# Mutating a nanobody against a Vibrionales DUF5062 protein

The target is a DUF5062 domain-containing protein from Vibrionales.

Target sequence: MSKTAKLRNEDKLVKKALEIGGKMAKMQGFDLPDSPQPLRVKAIYLFLVDAKQIAPLPESKLDGANIKHRLALWIHKALPDNDPLK

Starting nanobody, numbered sequentially rather than by an antibody scheme: QVQLVETGGGLVQPGGSLRLSCTASGFTVYDNFMYWVRQAPGKGLEWLSGIMPRHDLFFYADSVKGRFTISRDNAKNTLYLQMNSLQPDDTAVYFCAKGQGGEDGGVKYYWGQGTQVTVSS

The predicted pose of the binder on its target:
């Protein structure tokens, strides 16, 4: 089964997702600690799943690359159509 | 009312271990972002560790990674910090904290009164 192709600007979209998701988490009392990106990505993913902003990945696809792709898709859809990252 | 009570501090020799406890009331530890911080004499607050609500995802500052372990017991509504390989630089007042969304989009913290840990020969 082939992996879904990366989005254009996916790495930048992940950074944007961490920024926006982090602001959303702060509104719920979660001040994301200064930590390596993989841990920050996992934390924001779990927060967004709990907040019902994204659907959880199936266990067979629960890895770092797929989590980043799920966050990138989420923020890509949320950004305005004229955003430079689209 | 939100209340946090830290216990388990004391005097320990270098290389020793202590387990701190933080008993919460007015909210559930399981459903909240929980943190351990410390304040050494004459210094600011140092963030040490955090635990994700409802998930087994843990955060540690580099200064304590591998030596300290955060955990919780949901039945007792209690947060723990297991501290191993303690050194004099770990001497501080230790606090647990609960975060809450602030009116300015930041995080407000509720703190306990703290528990003193002293590492000395």
């Amino acid at each position: 089964m082939s992996k879904t192709a990366k989005l254009r600007n996916e790495d930048k979209l992940v950074k944007k997702a961490l920024e926006i998701g982090g602001k959303m988490a702060k509104m719920q009392g979660f001040d994301l600690p200064d930590s390596p990106q993989p841990l920050r990505v996992k934390a924001i993913y779990l927060f967004l799943v709990d907040a019902k902003q994204i659907a959880p990945l199936p266990e067979s696809k629960l890895d770092g690359a797929n989590i980043k792709h799920r966050l990138a898709l989420w923020i890509h859809k949320a950004l305005p159509d004229n955003d430079p990252l689209k | 009312q939100v209340q946090l009570v830290e216990t388990g501090g004391g005097l320990v020799q270098p290389g020793g271990s202590l387990r701190l406890s933080c008993t919460a009331s007015g909210f559930t530890v399981y459903d909240n972002f929980m943190y351990w911080v410390r304040q050494a004499p004459g210094k600011g607050l140092e963030w040490l560790s955090g635990i994700m609500p409802r998930h087994d995802l843990f955060f540690y500052a580099d200064s304590v990674k591998g030596r300290f372990t955060i955990s919780r017991d949901n039945a007792k509504n209690t947060l723990y910090l297991q501290m191993n390989s303690l050194q004099p630089d770990d001497t501080a007042v230790y606090f647990c904290a609960k975060g809450q969304g602030g009116e300015d989009g930041g995080v407000k913290y509720y703190w306990g009164q703290g528990t003193q840990v002293t590492v000395s020969s």

All structures and binding outcomes here are computed, and none has been measured.

## Round 1

What does tyrosine in place of the binder's Val107 do, given that this CDR3 valine rests against target Lys26, Gly29 and Asp31?

The modelled interaction gets much weaker, and the starting design remains the current lead. No reliable binding pose emerges, possibly because the ring is too bulky for the site.

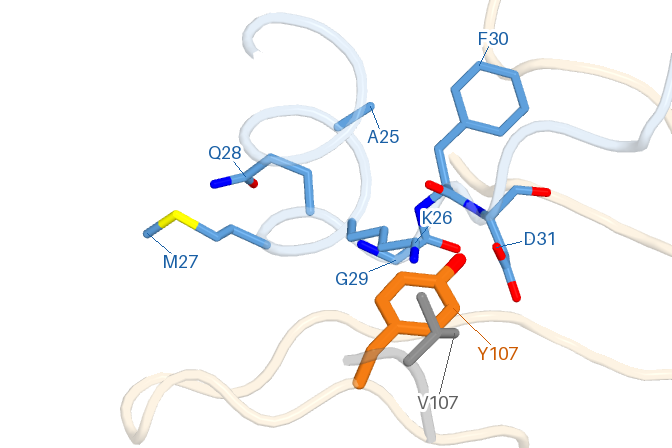
Tyrosine (orange) in place of Val107 (gray), overlaid on the earlier pose beside target Lys26, Gly29 and Asp31 (blue). Here and below, any dashes link polar atoms that lie close in one sampled model; the discussion ignores those that don't recur across predictions.

## Round 2

In CDR1, the binder's Phe33 lies against target Gly29 and Phe30. How does lysine in its place fare?

The mutation is computed to be highly unfavorable. The binder cannot be placed with confidence, suggesting that a flexible, charged chain substitutes poorly for a ring beside target Phe30.

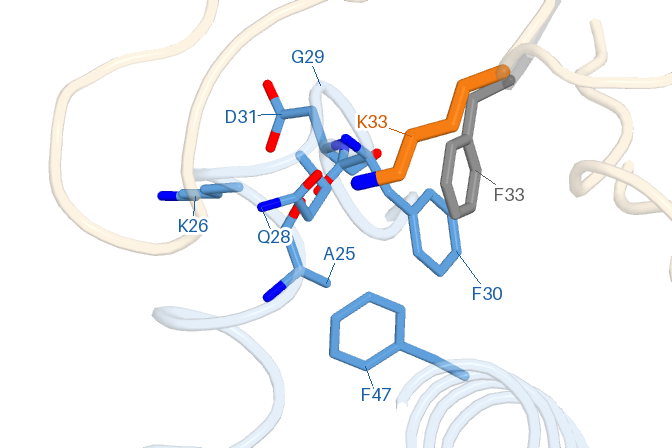
Lysine in place of Phe33, overlaid on the earlier pose near target Gly29 and Phe30.

## Round 3

The binder's Tyr35, in CDR1, hydrogen-bonds to the backbone of target Asp31. What happens with serine in its place?

The modelled interaction gets stronger, and this variant becomes the current lead. Ser35 makes no lasting target contact, but binder Phe33 now reaches target Asp31 and Pro33. Removing bulk may let that neighboring ring settle better.

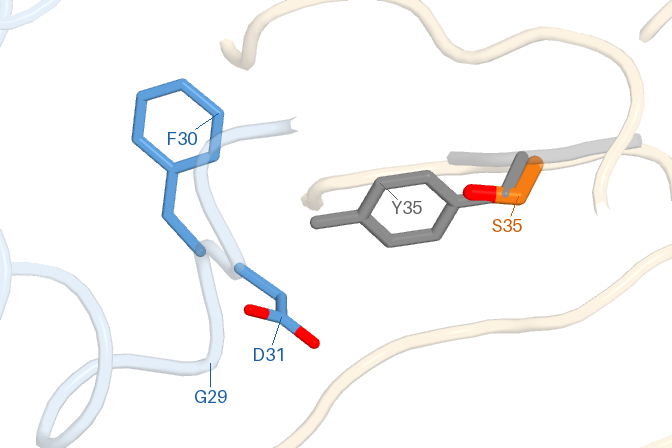
Serine in place of Tyr35, with target Gly29, Phe30 and Asp31.

## Round 4

What comes of tyrosine in place of Gly99, a binder CDR3 residue that only grazes target Gly29?

This is computed to be very unfavorable. No dependable pose is found; the loop may lack room for a side chain or need glycine's backbone freedom.

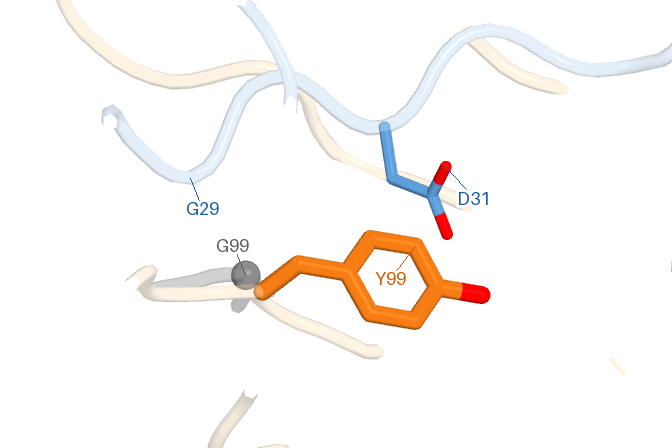
Tyrosine in place of Gly99, with target Gly29 and Asp31.

## Round 5

The binder's Phe33 now touches target Phe30, Asp31 and Pro33. What does methionine in its place do?

It makes the modelled interaction far weaker. Met33 holds only target Phe30, so hydrophobicity without a flat ring seems insufficient here.

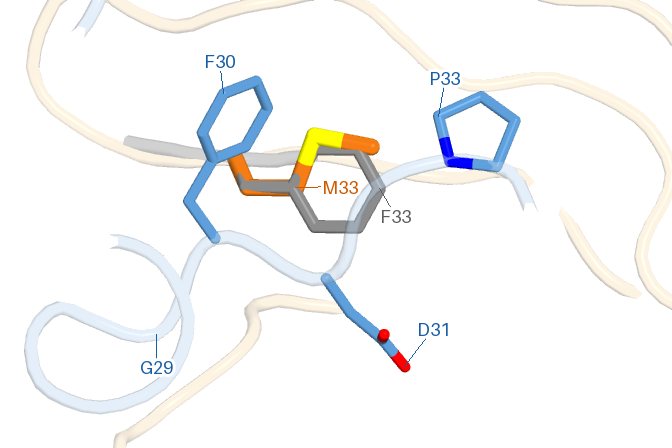
Methionine in place of Phe33, with target Phe30, Asp31 and Pro33.

## Round 6

How does the binder respond to phenylalanine in place of Val107, which sits against target Lys26, Gly29 and Asp31?

The mutation is computed to be unfavorable. Phe107 keeps valine's partners, but target Asp31 loses its packing with binder Phe33 and its hydrogen bond with binder Tyr109. The larger side chain probably disturbs its neighbors.

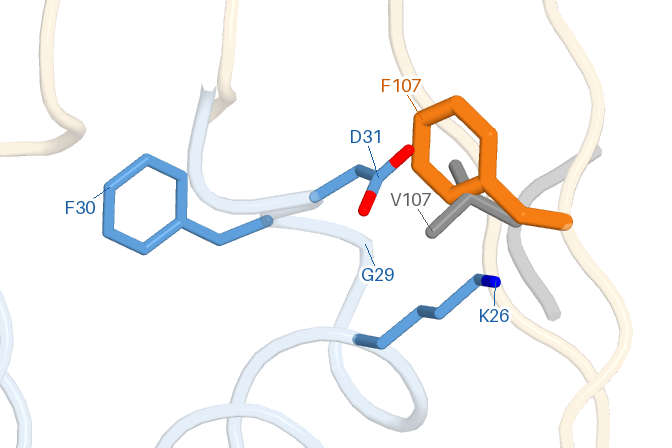
Phenylalanine in place of Val107, with target Lys26, Gly29 and Asp31.

## Round 7

In CDR2, the binder's Met52 nestles among target Phe30, Ala43, Leu46 and Phe47. What follows from phenylalanine in its place?

The modelled interaction gets much weaker. Phe52 keeps those partners and, like binder Phe33, gains target Leu32. However, binder Phe59 leaves target Phe30, and binder Phe33 leaves target Asp31. A rigid ring may fit this hydrophobic patch only by shifting the surrounding packing.

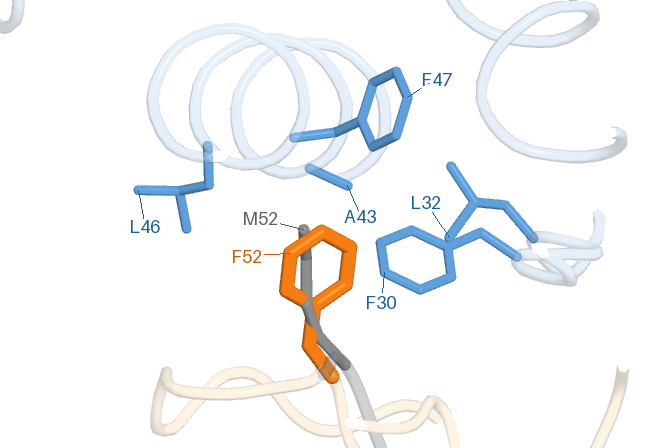
Phenylalanine in place of Met52, with target Phe30, Leu32, Ala43, Leu46 and Phe47.

## Round 8

What about arginine in place of the binder's Val107, next to target Lys26, Gly29 and Asp31?

Arginine is computed to be strongly unfavorable. It finds no stable target contact, and binder Phe33 and Tyr109 again lose their interactions with target Asp31. Its length may be the obstacle, perhaps compounded by repulsion from target Lys26.

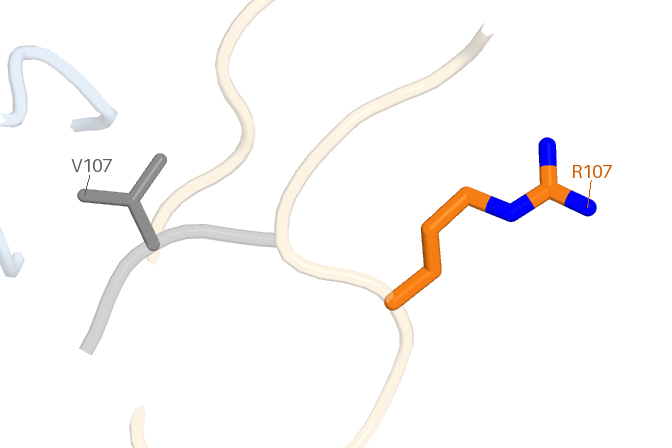
Arginine in place of Val107, with the earlier binder overlaid on the new pose.

## Round 9

With Ser35 now in the binder, what does tyrosine in place of Val107 do at the contact with target Lys26, Gly29 and Asp31?

The modelled interaction gets weaker. Tyr107 retains that packing and adds a hydrogen bond to the backbone of target Gly29. Yet target Asp31 loses the same interactions as in round 6, which apparently outweighs the gain.

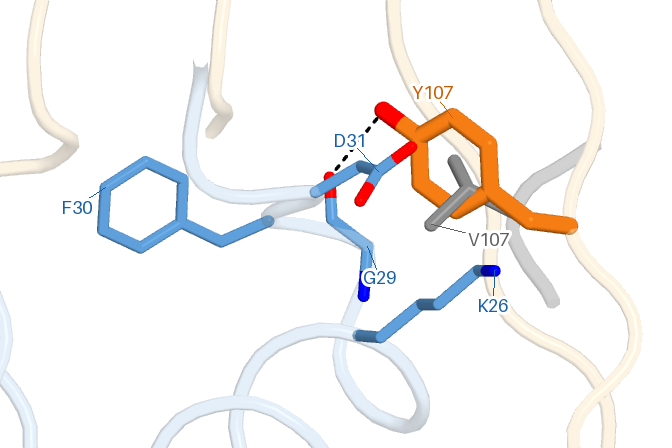
Tyrosine in place of Val107, with target Lys26, Gly29 and Asp31.

## Round 10

What is the effect of tyrosine in place of the binder's Phe33, whose ring meets target Phe30, Asp31 and Pro33?

The mutation is computed to be favorable and joins Ser35 in the current lead. Tyr33 touches target Phe30 and Asp31 but not Pro33, while binder Tyr109 gains packing against target Asp31. No hydrogen bond from the new hydroxyl to the target appears, so the benefit may come from keeping the ring while adjusting the local fit.

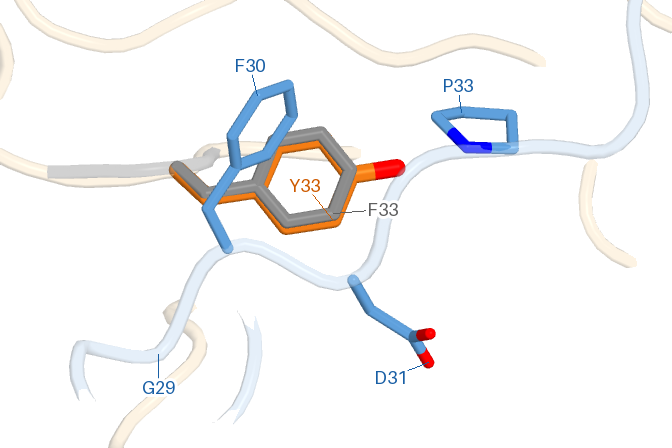
Tyrosine in place of Phe33, with target Phe30, Asp31 and Pro33.

## Round 11

The binder's Met52 contacts target Phe30, Ala43, Leu46 and Phe47. How does leucine in its place compare?

The modelled interaction becomes far weaker. Leu52 misses target Phe47, binder Pro53 leaves target Phe30, and binder Tyr33 and Tyr109 stop packing against target Asp31. Binder Arg54 regains a salt bridge to target Asp50 seen in the starting design, and binder Phe59 reaches target Ser35. Those gains apparently cannot offset the poorer fit of a shorter, branched chain.

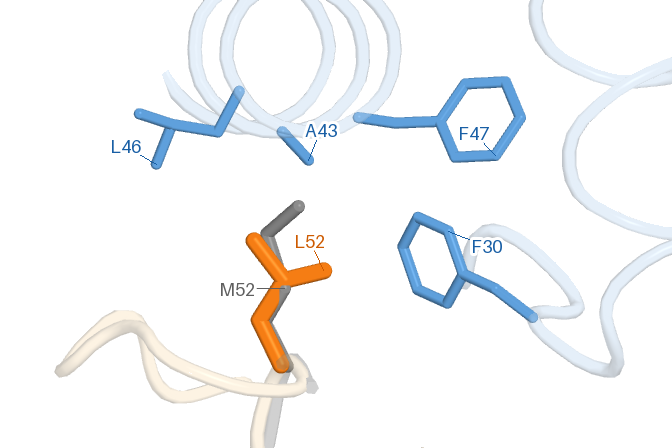
Leucine in place of Met52, with target Phe30, Ala43, Leu46 and Phe47.

## Round 12

In the binder carrying Tyr33 and Ser35, Val107 still touches target Lys26, Gly29 and Asp31. What does tyrosine in its place do here?

It is computed to be unfavorable. Tyr107 keeps those contacts and hydrogen-bonds to the backbone of target Gly29 and Asp31. Meanwhile, binder Tyr33 and Tyr109 lose their packing against Asp31, and Tyr109 its hydrogen bond. Again, bulk here seems to cost the neighbors.

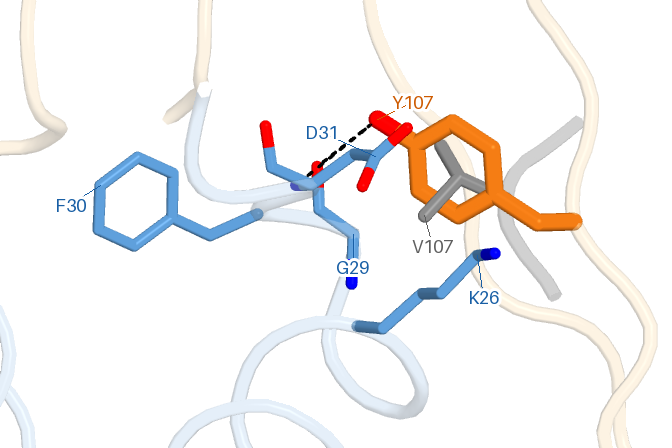
Tyrosine in place of Val107, with target Lys26, Gly29, Phe30 and Asp31.

## Round 13

With Tyr33 present, how does the binder take phenylalanine in place of Met52, amid target Phe30, Ala43, Leu46 and Phe47?

The modelled interaction gets much weaker. Phe52 has the same partners and binder Arg54 pairs with target Asp50, while binder Tyr33 loses target Asp31. These changes hardly explain so large a drop, though methionine's flexibility may matter.

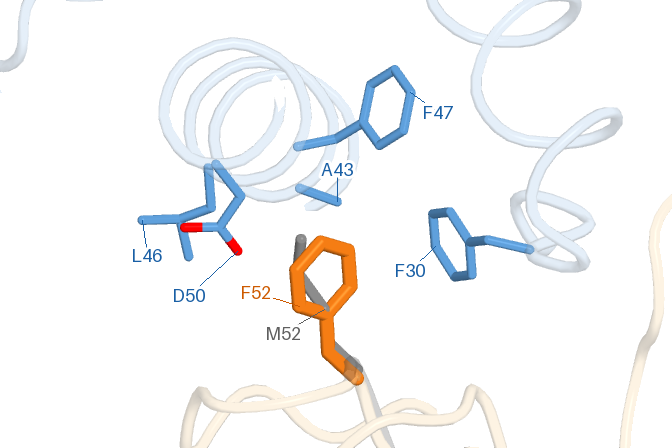
Phenylalanine in place of Met52, with target Phe30, Ala43, Leu46, Phe47 and Asp50.

## Round 14

The binder's Gly99 just brushes target Gly29. What results from serine in its place?

Serine is computed to be unfavorable. It hydrogen-bonds to the backbone of target Gly29, but binder Val107 loses that residue, and binder Tyr33 and Tyr109 lose packing against target Asp31. Together with round 4, this suggests that even a small side chain disrupts the loop's fit.

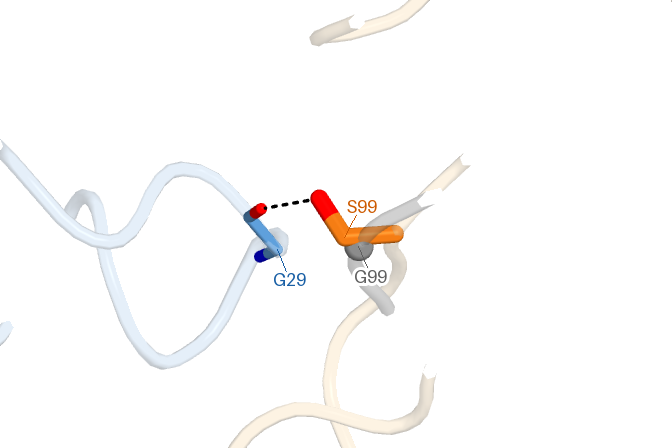
Serine in place of Gly99, with target Gly29.

## Round 15

What happens with methionine in place of Phe59, a binder CDR2 residue covering target Phe30, Leu32, Pro33 and Leu39?

The modelled interaction weakens sharply. The pose becomes uncertain, perhaps because spanning this nonpolar surface takes a broad ring.

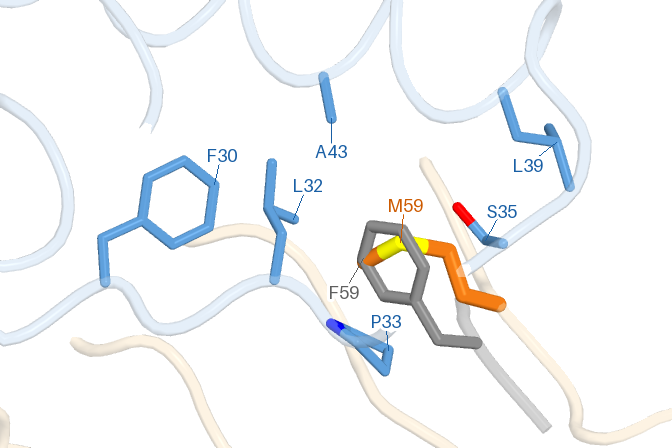
Methionine in place of Phe59, with target Phe30, Leu32, Pro33 and Leu39.

## Round 16

The binder's Leu57, in CDR2, leans on the target's helical Leu39, Lys42 and Ala43. How does tyrosine in its place fare?

The mutation is computed to be highly unfavorable. There is no trustworthy pose to inspect, but a longer, polar-tipped ring could crowd the helix.

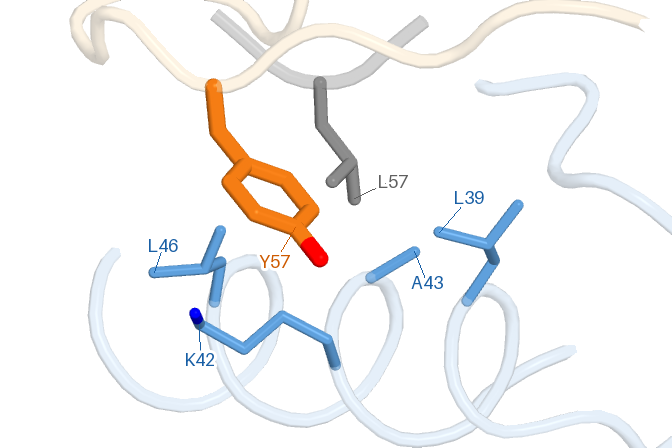
Tyrosine in place of Leu57, with target Leu39, Lys42, Ala43 and Leu46.

## Round 17

In CDR3, the binder's Tyr109 both presses against target Asp31 and hydrogen-bonds to it. What does arginine in its place do?

The modelled interaction gets far weaker. Despite its complementary charge, Arg109 only skims target Asp31, and binder Tyr33 loses that contact. Tyrosine's ring probably positions a hydrogen-bond donor in a way flexible arginine does not.

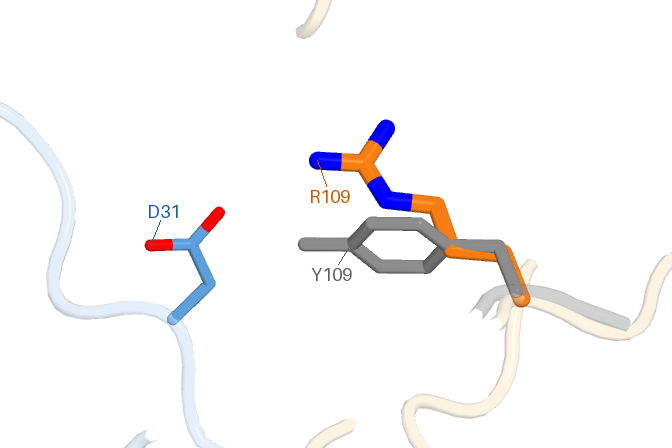
Arginine in place of Tyr109, with target Asp31.

## Round 18

What follows from isoleucine in place of the binder's Tyr33, which lies against target Phe30 and Asp31?

This is computed to be very unfavorable, and no convincing pose results. As with lysine and methionine, the likely problem is the missing aromatic ring.

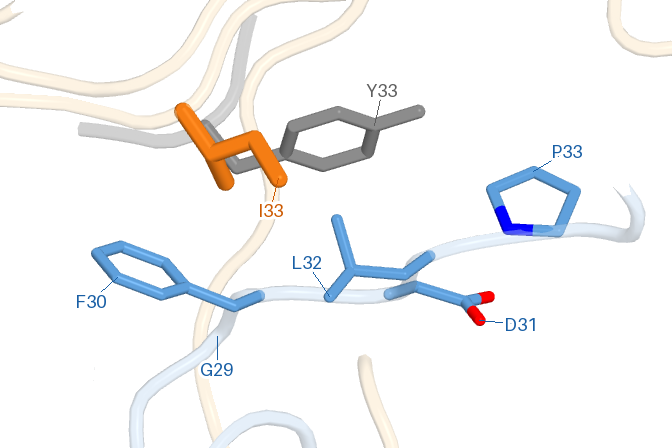
Isoleucine in place of Tyr33, with target Phe30, Asp31 and Pro33.

## Round 19

How does the binder respond to aspartate in place of Phe59, which contacts target Phe30, Leu32, Pro33 and Leu39?

The modelled interaction gets much weaker. The binder has no well-defined placement, plausibly because aspartate removes the ring and brings a charge to a nonpolar surface.

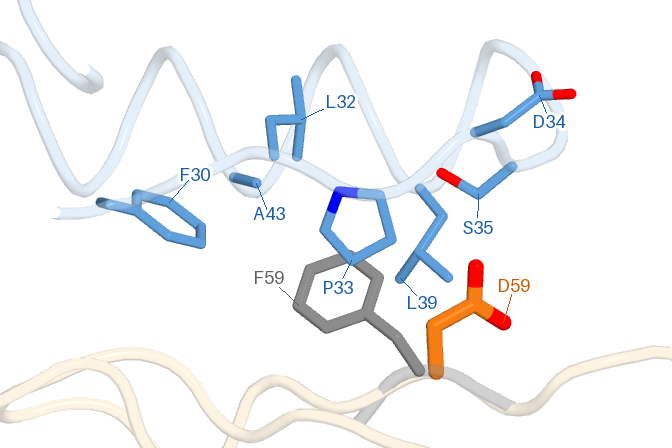
Aspartate in place of Phe59, overlaid on the earlier pose near target Phe30, Leu32, Pro33 and Leu39.

## What the predictions favor

The best design overall comes from round 10, with serine in place of Tyr35 and tyrosine in place of Phe33. Its modelled interaction is far stronger than the starting design's.

Final sequence: QVQLVETGGGLVQPGGSLRLSCTASGFTVYDNYMSWVRQAPGKGLEWLSGIMPRHDLFFYADSVKGRFTISRDNAKNTLYLQMNSLQPDDTAVYFCAKGQGGEDGGVKYYWGQGTQVTVSS

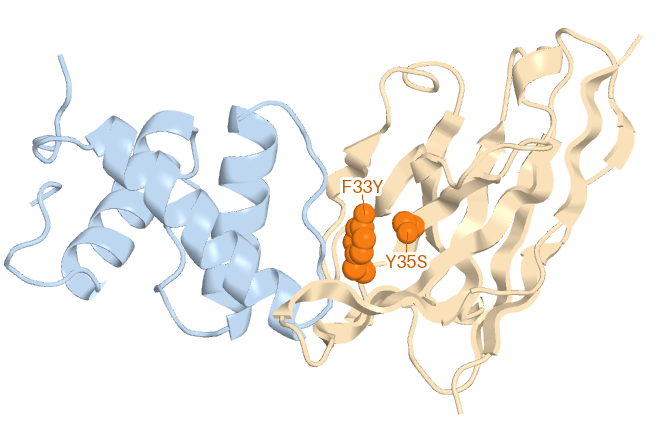
The final complex, with the target pale blue, the binder pale orange and binder Tyr33 and Ser35 as orange spheres.

Against the target's hydrophobic surface, the predictions favor nonpolar CDR2 side chains of particular shapes: flexible Met52 reaching target Phe30 and Phe47, compact Leu57 along the helix, and aromatic Phe59 across target Phe30, Leu32, Pro33 and Leu39. Binder Trp47, Pro53 and His55 also contribute contacts, with target Pro33, Phe30, and Leu46 and Asp50 respectively, though no round tests them.

Along the target loop from Gly29 to Pro33, they favor an aromatic ring at binder position 33, preferably tyrosine, with a small serine nearby at 35. In CDR3, they favor glycine at 99, compact valine at 107 and a tyrosine at 109 that hydrogen-bonds to target Asp31.

The predictions disfavor added bulk at binder positions 57, 99 and 107, loss of the rings at 33, 59 and 109, leucine or phenylalanine at 52, and every charged replacement tried. They also disfavor gaining a hydrogen bond or salt bridge at the expense of the packing around target Asp31.